# Side-chain preferences of a minibinder against a tail specific protease N-terminal domain-containing protein

An aspartate stands out at this binding site: a negative charge on a helix crowded with phenylalanines. It belongs to the target, a tail specific protease N-terminal domain-containing protein, whose sequence here may cover only one domain.

Target sequence: MNRTKLIHLFSVTLFFTVSFSSVYAQETKESGNDLLLKETIYKENKIKVLNFSLKEFDALFFEYFDKKSNPGLILTKEEYYKYTIKIAAFSDRLAALYPAEKEIAAANKKKWFAETYEDYLVYKASQKK

Starting minibinder, 75 residues: QSLAEKIEAFERKHLSPEEQKLFRRLVSGEITPEQFARIFKERFGKERLRRMLRSQSGGVLSPETMAELFKGLRQ

The predicted pose of the binder on its target:
């Protein structure tokens, strides 16, 4: 029984390293330049976003959805990530201002940071129909 | 998961029963996004509307509806 728990622990560790390597390789392959671009945008904007007023955040969300909804407009990859990554950085401010929303804020940050330009293009393609 | 099931999950996770009643009127088309934003702010407050809209990142509402709701929030 104790050896079974140790084998299970090693199996989880090996699975985690394999799964991490697979996820890492997938992210590097799918978003090699994208990950660097996202991190650059995040670093360049995190302090500014942490100091946004609520009106500035409302405007950021409005602009994103207004442009995303516009069938005559396709954002460039850099423009797209400037919206999604700033929104992700906003979640850090929410967690700091409202500790009771920390779990929701963390989930939102992960979701916005994970957004891909490829998924955006799929959405825009379906929108034209 | 059907859209109806996604709406119910969102409501259960993020909205009070009174907020759910108003949200269902928006989703059914009974009221416009502009009307929803105005009534929601009057009943529950501007900050509560802002928080509700921010929780839509996984989105049961269209980008068009979200844009109009944020427009109404800012007014």
């Amino acid at each position: 029984m104790n050896r079974t728990k140790l084998i299970h622990l090693f199996s989880v560790t090996l699975f985690f390293t394999v799964s991490f390597s697979s996820v890492y390789a997938q992210e590097t392959k799918e978003s090699g330049n994208d990950l660097l671009l996202k991190e650059t945008i995040y670093k360049e904007n995190k302090i500014k976003v942490l100091n946004f007023s609520l009106k500035e955040f409302d405007a950021l969300f409005f602009e994103y959805f207004d442009k995303k909804s516009n069938p005559g407009l396709i954002l460039t990859k850099e423009e797209y990530y400037k919206y999604t990554i700033k929104i992700a950085a906003f979640s850090d401010r929410l967690a700091a201002l409202y500790p009771a929303e920390k779990e929701i804020a963390a989930a939102n940050k992960k979701k916005w940071f994970a957004e891909t330009y490829e998924d955006y293009l799929v959405y825009k393609a379906s929108q034209k129909k | 998961q059907s859209l109806a099931e996604k709406i119910e999950a969102f409501e259960r996770k993020h909205l009070s029963p009174e907020e759910q009643k108003l949200f269902r009127r928006l989703v059914s088309g009974e009221i416009t996004p502009e009307q929803f934003a105005r009534i929601f702010k009057e009943r529950f407050g501007k900050e509560r509307l802002r928080r509700m809209l921010r929780s839509q990142s996984g989105g049961v509402l269209s980008p068009e509806t979200m844009a109009e709701l944020f427009k109404g929030l800012r007014q």

The aspartate is the target's Asp58, and Phe61, Phe62 and Phe65 follow it along the helix. The binder meets this surface mainly through helices 4 and 5 and the loop between them. Each variant is made from the best design so far, called the incumbent, and compared with it. All structures are computed, as is every verdict on whether a mutation strengthens binding, weakens it or leaves it alone; none is measured.

## G58K

G58K, in the binder's loop between helices 4 and 5, comes out far behind in the prediction. The glycine only grazes the target's Lys111, and the variant cannot be placed reliably on the target. Repulsion between the two lysines is a plausible cause, though there are no new contacts to confirm it.

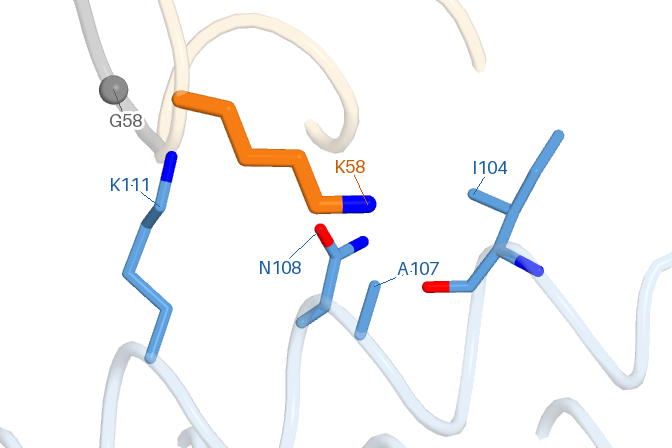
G58K laid onto the earlier pose, with the old residue gray, the new one orange and target residues Ile104, Ala107, Asn108 and Lys111 blue. The close-ups each come from a single predicted structure, whose polar contacts are dashed; some don't hold up in repeat predictions, and the text doesn't count them.

## A67K

The helix 5 mutation A67K is predicted to be beneficial. Alanine rests against the target's Phe65 and Asp66. Lysine keeps both contacts, reaches Phe62 and forms a salt bridge with Asp66. It probably suits this mixed surface because its hydrocarbon stem can lie along aromatic rings while its charged tip meets the carboxylate. The variant becomes the incumbent.

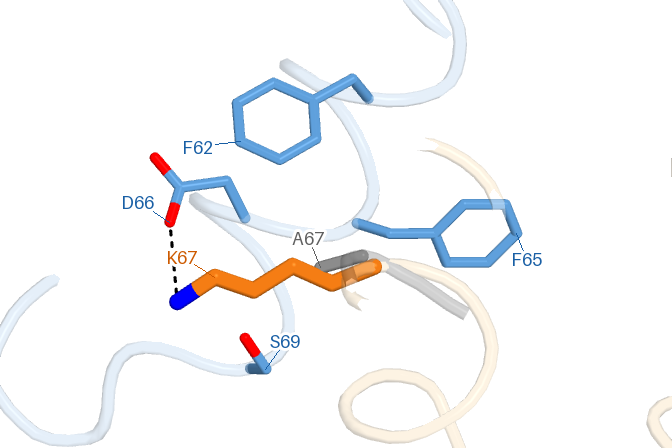
A67K with the target's Phe62, Phe65, Asp66 and Ser69.

## R51P

In helix 4, R51P is predicted to be strongly deleterious. The binder's Arg51 lies against the target's Tyr98 and pairs with its Glu101, whereas the proline variant has no dependable binding geometry. Proline cannot supply the salt bridge and lacks the amide hydrogen that a helix uses, so both charge and backbone may suffer.

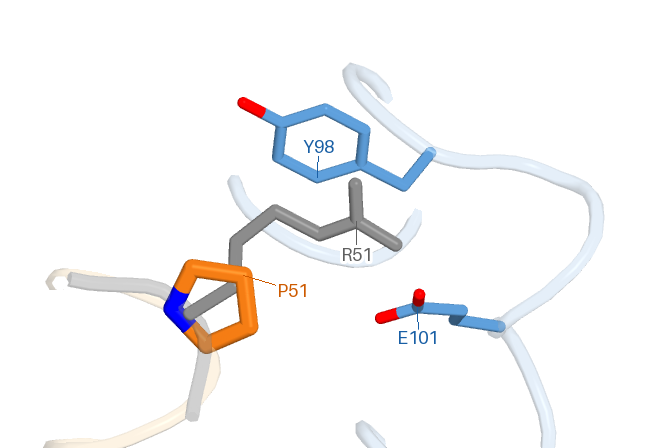
R51P superimposed on the earlier pose, beside the target's Tyr98 and Glu101.

## R51L

R51L also falls far behind in the prediction. Leucine still touches the target's Glu101, but the salt bridge and the Tyr98 contact disappear, as does a hydrogen bond from the binder's Glu47 to Tyr98. Since leucine is comfortable in helices, the two mutations together suggest that arginine's charge and reach are what matter here.

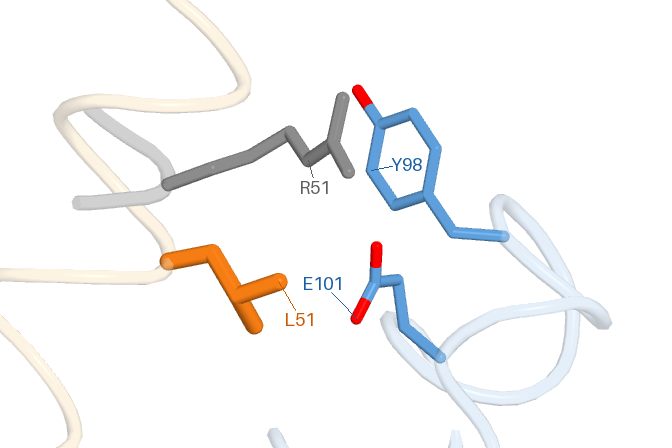
R51L with the target's Tyr98 and Glu101.

## R54K

With R54K, one turn further along helix 4, the design comes out far behind in the prediction. The binder's Arg54 leans on the target's Phe61 and Leu94; with lysine, no convincing complex emerges. Charge is conserved, so the difference may be one of shape. Arginine's flat guanidinium group can lie against a hydrophobic surface, which lysine's compact, strongly hydrated amine does less readily.

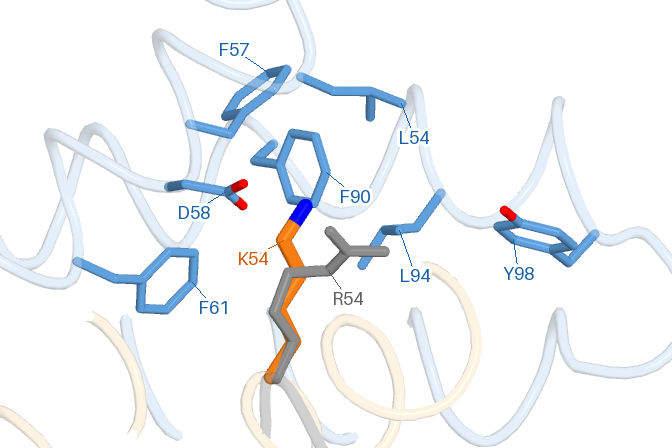
R54K laid onto the earlier pose, among target residues including Asp58, Phe61, Phe90 and Leu94.

## Q56A and M66I

Together, Q56A in the loop and M66I in helix 5 are predicted to be highly deleterious. The binder's Gln56 has no lasting contact with the target, while its Met66 sits against the target's Phe65. The variant's placement is uncertain. A β-branched isoleucine might fit that ring less well than flexible methionine, but neither mutation is tested alone, so neither can take the blame.

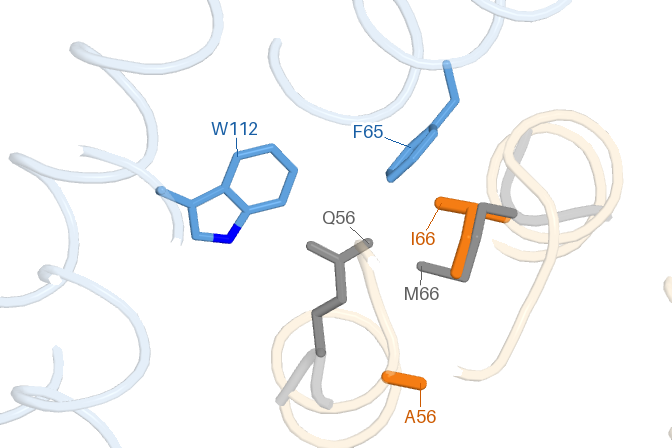
Q56A and M66I overlaid on the earlier pose, with the target's Phe65 and Trp112.

## F70S

The prediction puts F70S, in helix 5, far behind the incumbent. The binder's Phe70 nestles among the target's Phe61, Phe62 and Phe65, and the serine variant finds no well-defined position on the target. A small polar side chain presumably leaves this aromatic cluster without a partner to cover it.

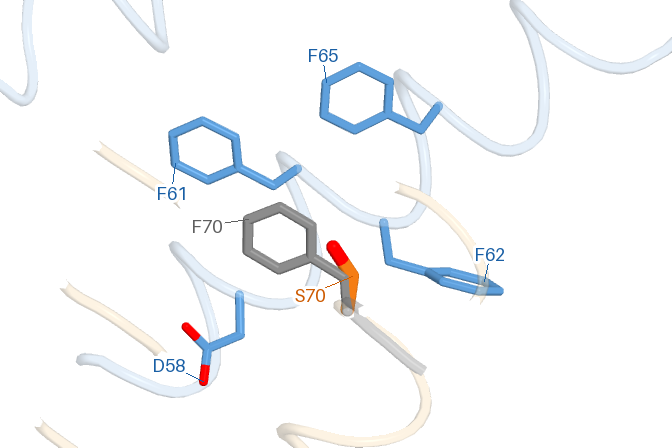
F70S laid onto the earlier pose, facing the target's Asp58, Phe61, Phe62 and Phe65.

## P63V

P63V, at the beginning of helix 5, is predicted to be severely deleterious. Proline touches the target's Lys68, Ser69 and Tyr123, but the valine variant gives no trustworthy arrangement to compare. Proline often favors the first turn of a helix, and its rigid ring may both shape this corner of the binder and fit the target.

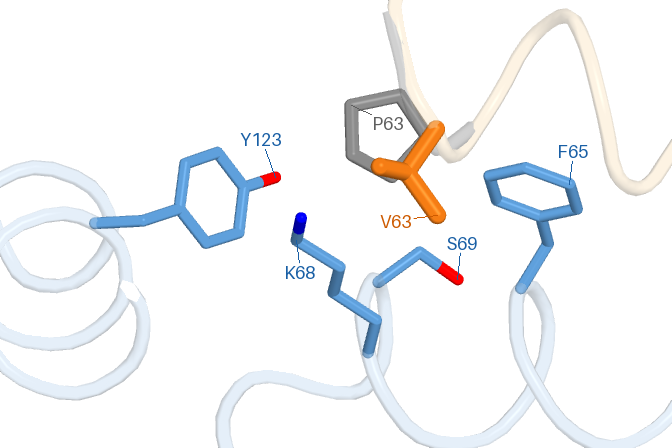
P63V superimposed on the earlier pose, near the target's Phe65, Lys68, Ser69 and Tyr123.

## F70V

F70V leaves the design far behind in the prediction. Valine retains contact with the target's Phe61 and Phe62 but loses Phe65, and the binder shifts on the target. Taken with the serine variant, this suggests that hydrophobicity alone is insufficient and that the position needs a side chain broad enough to span the cluster.

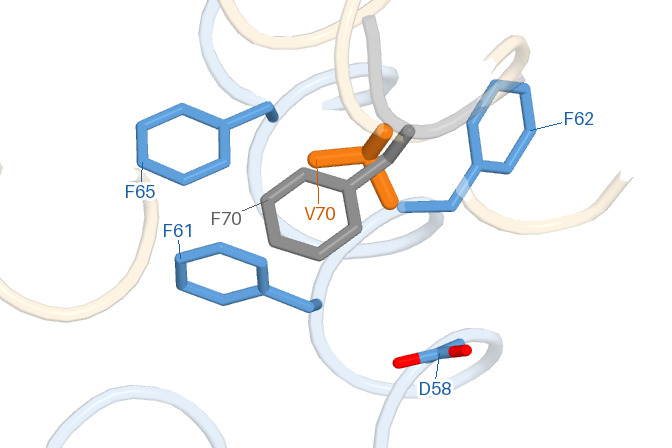
F70V with the target's Asp58, Phe61, Phe62 and Phe65.

## R54Y

R54Y, in helix 4, comes out ahead in the prediction. In the incumbent, arginine contacts the target's Phe61 and Leu94. Tyrosine keeps these, adds Phe90 and forms a hydrogen bond with the target's Asp58, which the binder's Phe70 now touches too. An aromatic ring with a polar tip seems well matched to a hydrophobic patch edged by a carboxylate, and a preference for flat groups would also account for the lysine result. R54Y joins A67K in the incumbent.

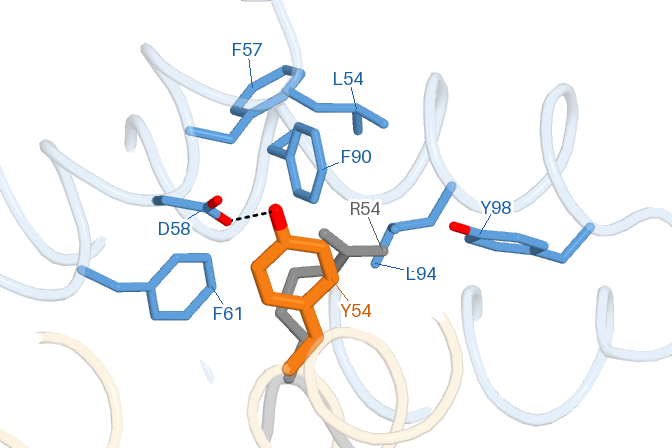
R54Y among target residues including Asp58, Phe61, Phe90 and Leu94.

## G58D

The loop mutation G58D is predicted to be roughly neutral. Where glycine brushes the target's Lys111, the new aspartate makes no persistent contact. The position evidently can accept a side chain, so the earlier lysine result more likely reflects charge or length than a strict need for glycine, although the incumbent has changed in between. The mutation is not carried forward.

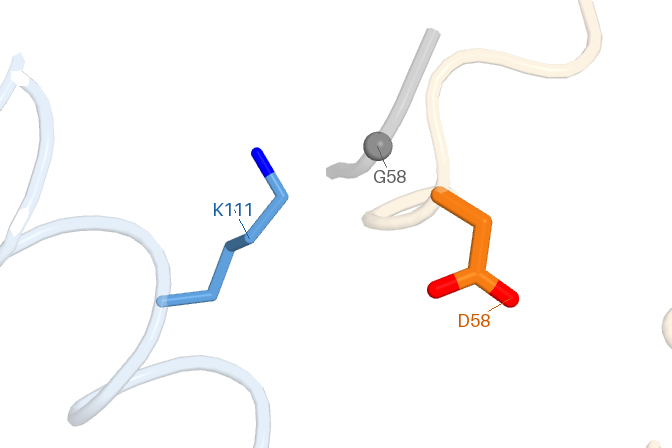
G58D beside the target's Lys111.

## S55Y and M66P

The variant combining S55Y in helix 4 with M66P in helix 5 lands far behind in the prediction. The binder's Ser55 only skims the target's Asn108, and its Met66 contacts the target's Phe65; after the mutations, the complex cannot be modelled with confidence. Proline may distort helix 5, or tyrosine may crowd the interface. Both variants that replace Met66 fare poorly, but each carries a second mutation, so its importance remains a suspicion.

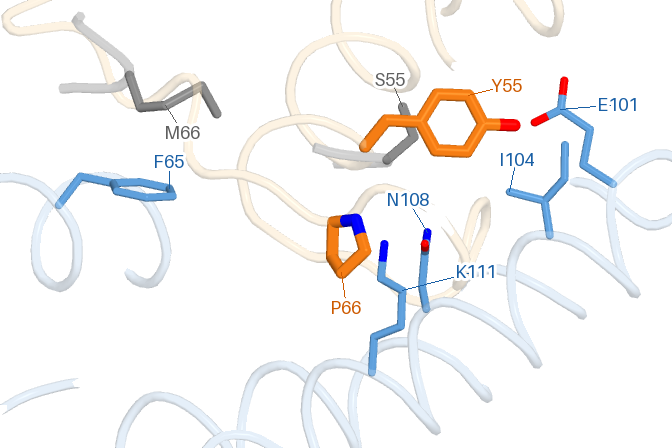
S55Y and M66P laid onto the earlier pose, with target residues including Phe65, Ile104 and Asn108.

## P63W and L73N

Pairing P63W with L73N, near opposite ends of helix 5, is predicted to be strongly deleterious. The original proline meets the target's Lys68, Ser69 and Tyr123, and the leucine meets its Asp58. No reliable contacts can be assigned to either replacement. Loss of the proline could suffice, as P63V suggests, but a contribution from the polar asparagine cannot be excluded.

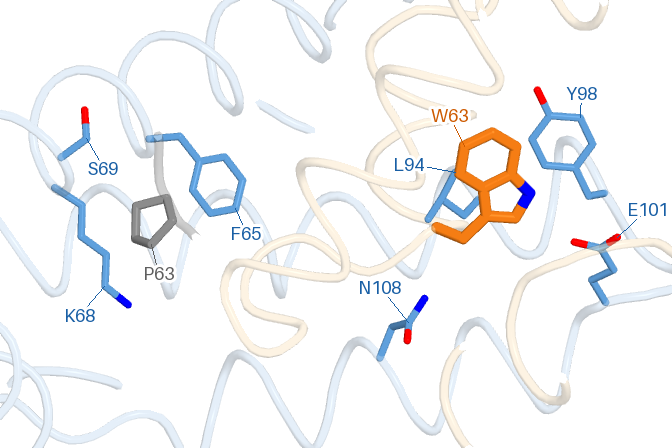
P63W overlaid on the earlier pose, with target residues including Phe65, Lys68 and Ser69.

## E47D and R74M

E47D in helix 4 and R74M in helix 5 jointly come out ahead in the prediction. The binder's Asp47 preserves glutamate's hydrogen bond to the target's Tyr98 and also presses against that residue. At binder position 74, arginine touches the target's Asp58 and Ala59, whereas methionine touches Asp58 and Phe62. A snugger fit at Tyr98, better nonpolar cover of Phe62, or both could explain the gain. Both mutations enter the incumbent.

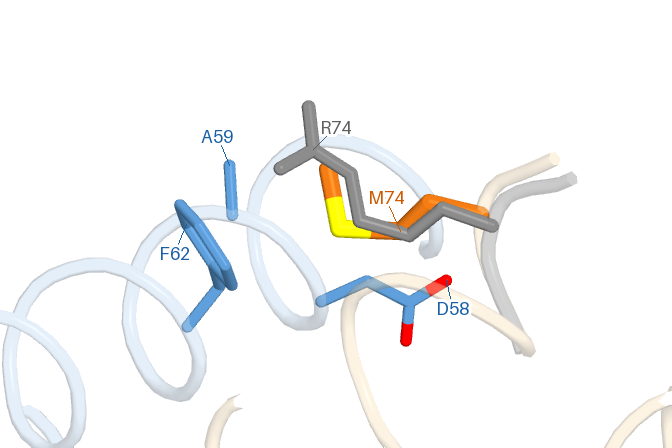
R74M with the target's Asp58, Ala59 and Phe62.

## L73S

L73S, near the end of helix 5, is predicted to be deleterious, though less so than the mutations of the binder's Phe70. Leucine rests against the target's Asp58, which serine scarcely reaches. The loss probably reflects reduced packing, perhaps compounded by serine's weaker helix preference. Even beside a charged residue, nonpolar bulk can be useful, and the incumbent keeps its leucine.

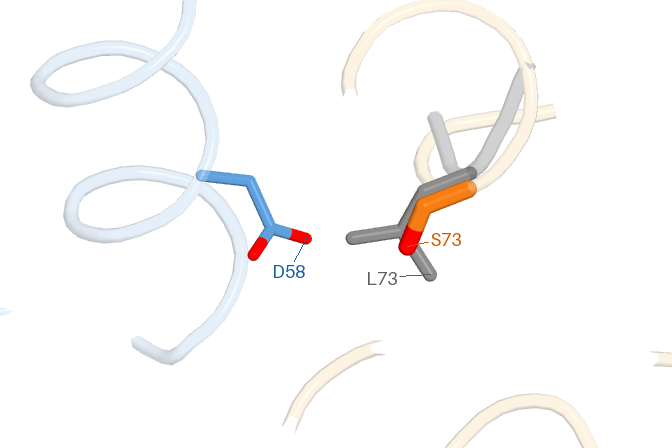
L73S next to the target's Asp58.

## G59D

In the loop, G59D comes out about level with the incumbent in the prediction. Glycine has no stable partner, while aspartate contacts the target's Lys111 and forms a salt bridge with it. Elsewhere, the binder's Tyr54 loses contact with the target's Phe90, and the binder's Ser57 with the target's Trp112. These losses may cancel the benefit of the new charge pair. The mutation is not retained.

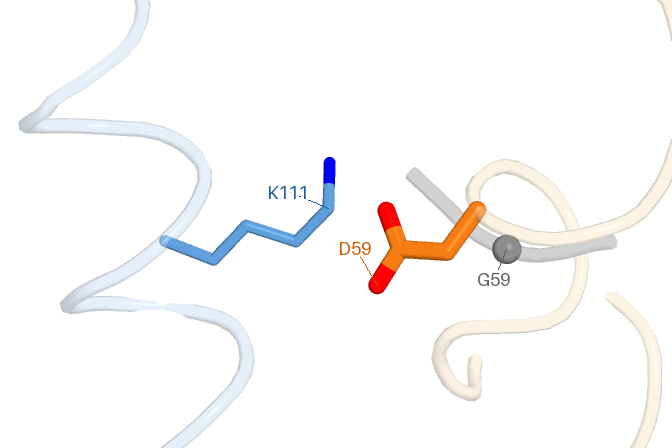
G59D beside the target's Lys111.

## The design carrying E47D, R54Y, A67K and R74M

The best design of the series carries E47D, R54Y, A67K and R74M. It comes out far ahead of the starting design in the prediction, and its interface is modelled with confidence.

Final sequence: QSLAEKIEAFERKHLSPEEQKLFRRLVSGEITPEQFARIFKERFGKDRLRRMLYSQSGGVLSPETMKELFKGLMQ

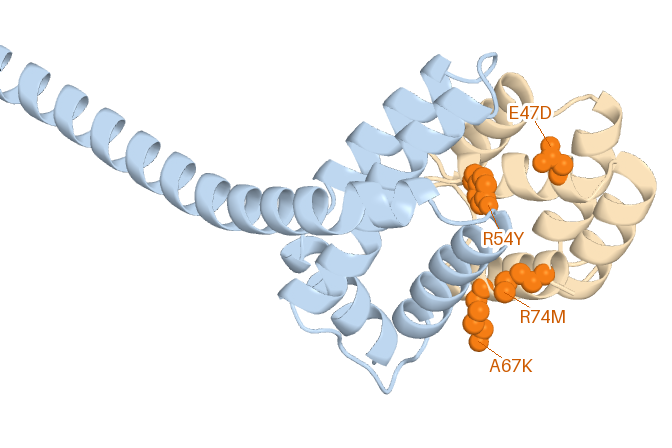
The whole final complex, with the target pale blue, the binder pale orange and the side chains that differ from the start as orange spheres.

## What the target asks of a binder

The predictions favor aromatic side chains at two central binder positions. Phe70 spans the target's Phe61, Phe62 and Phe65, while Tyr54 covers the target's Phe61, Phe90 and Leu94 and hydrogen-bonds to its Asp58. On either side they favor long, positively charged side chains that combine packing with a salt bridge: Arg51 against the target's Tyr98 and Glu101, and Lys67 against its Phe62, Phe65 and Asp66. Helix 5 fares best with Pro63 at one end and Leu73 near the other. The binder's Asp47 and Met74 are supported as a pair, and the case for keeping Met66 is indirect.

The predictions disfavor small side chains at binder positions 70 and 73, removal of the arginine at 51 or the proline at 63, and lysine at 54 or 58. Aspartate is tolerated at loop positions 58 and 59 but brings no clear advantage, even where it adds a salt bridge. New polar contacts appear to improve predicted binding when the packing against the target's aromatic residues is preserved or extended.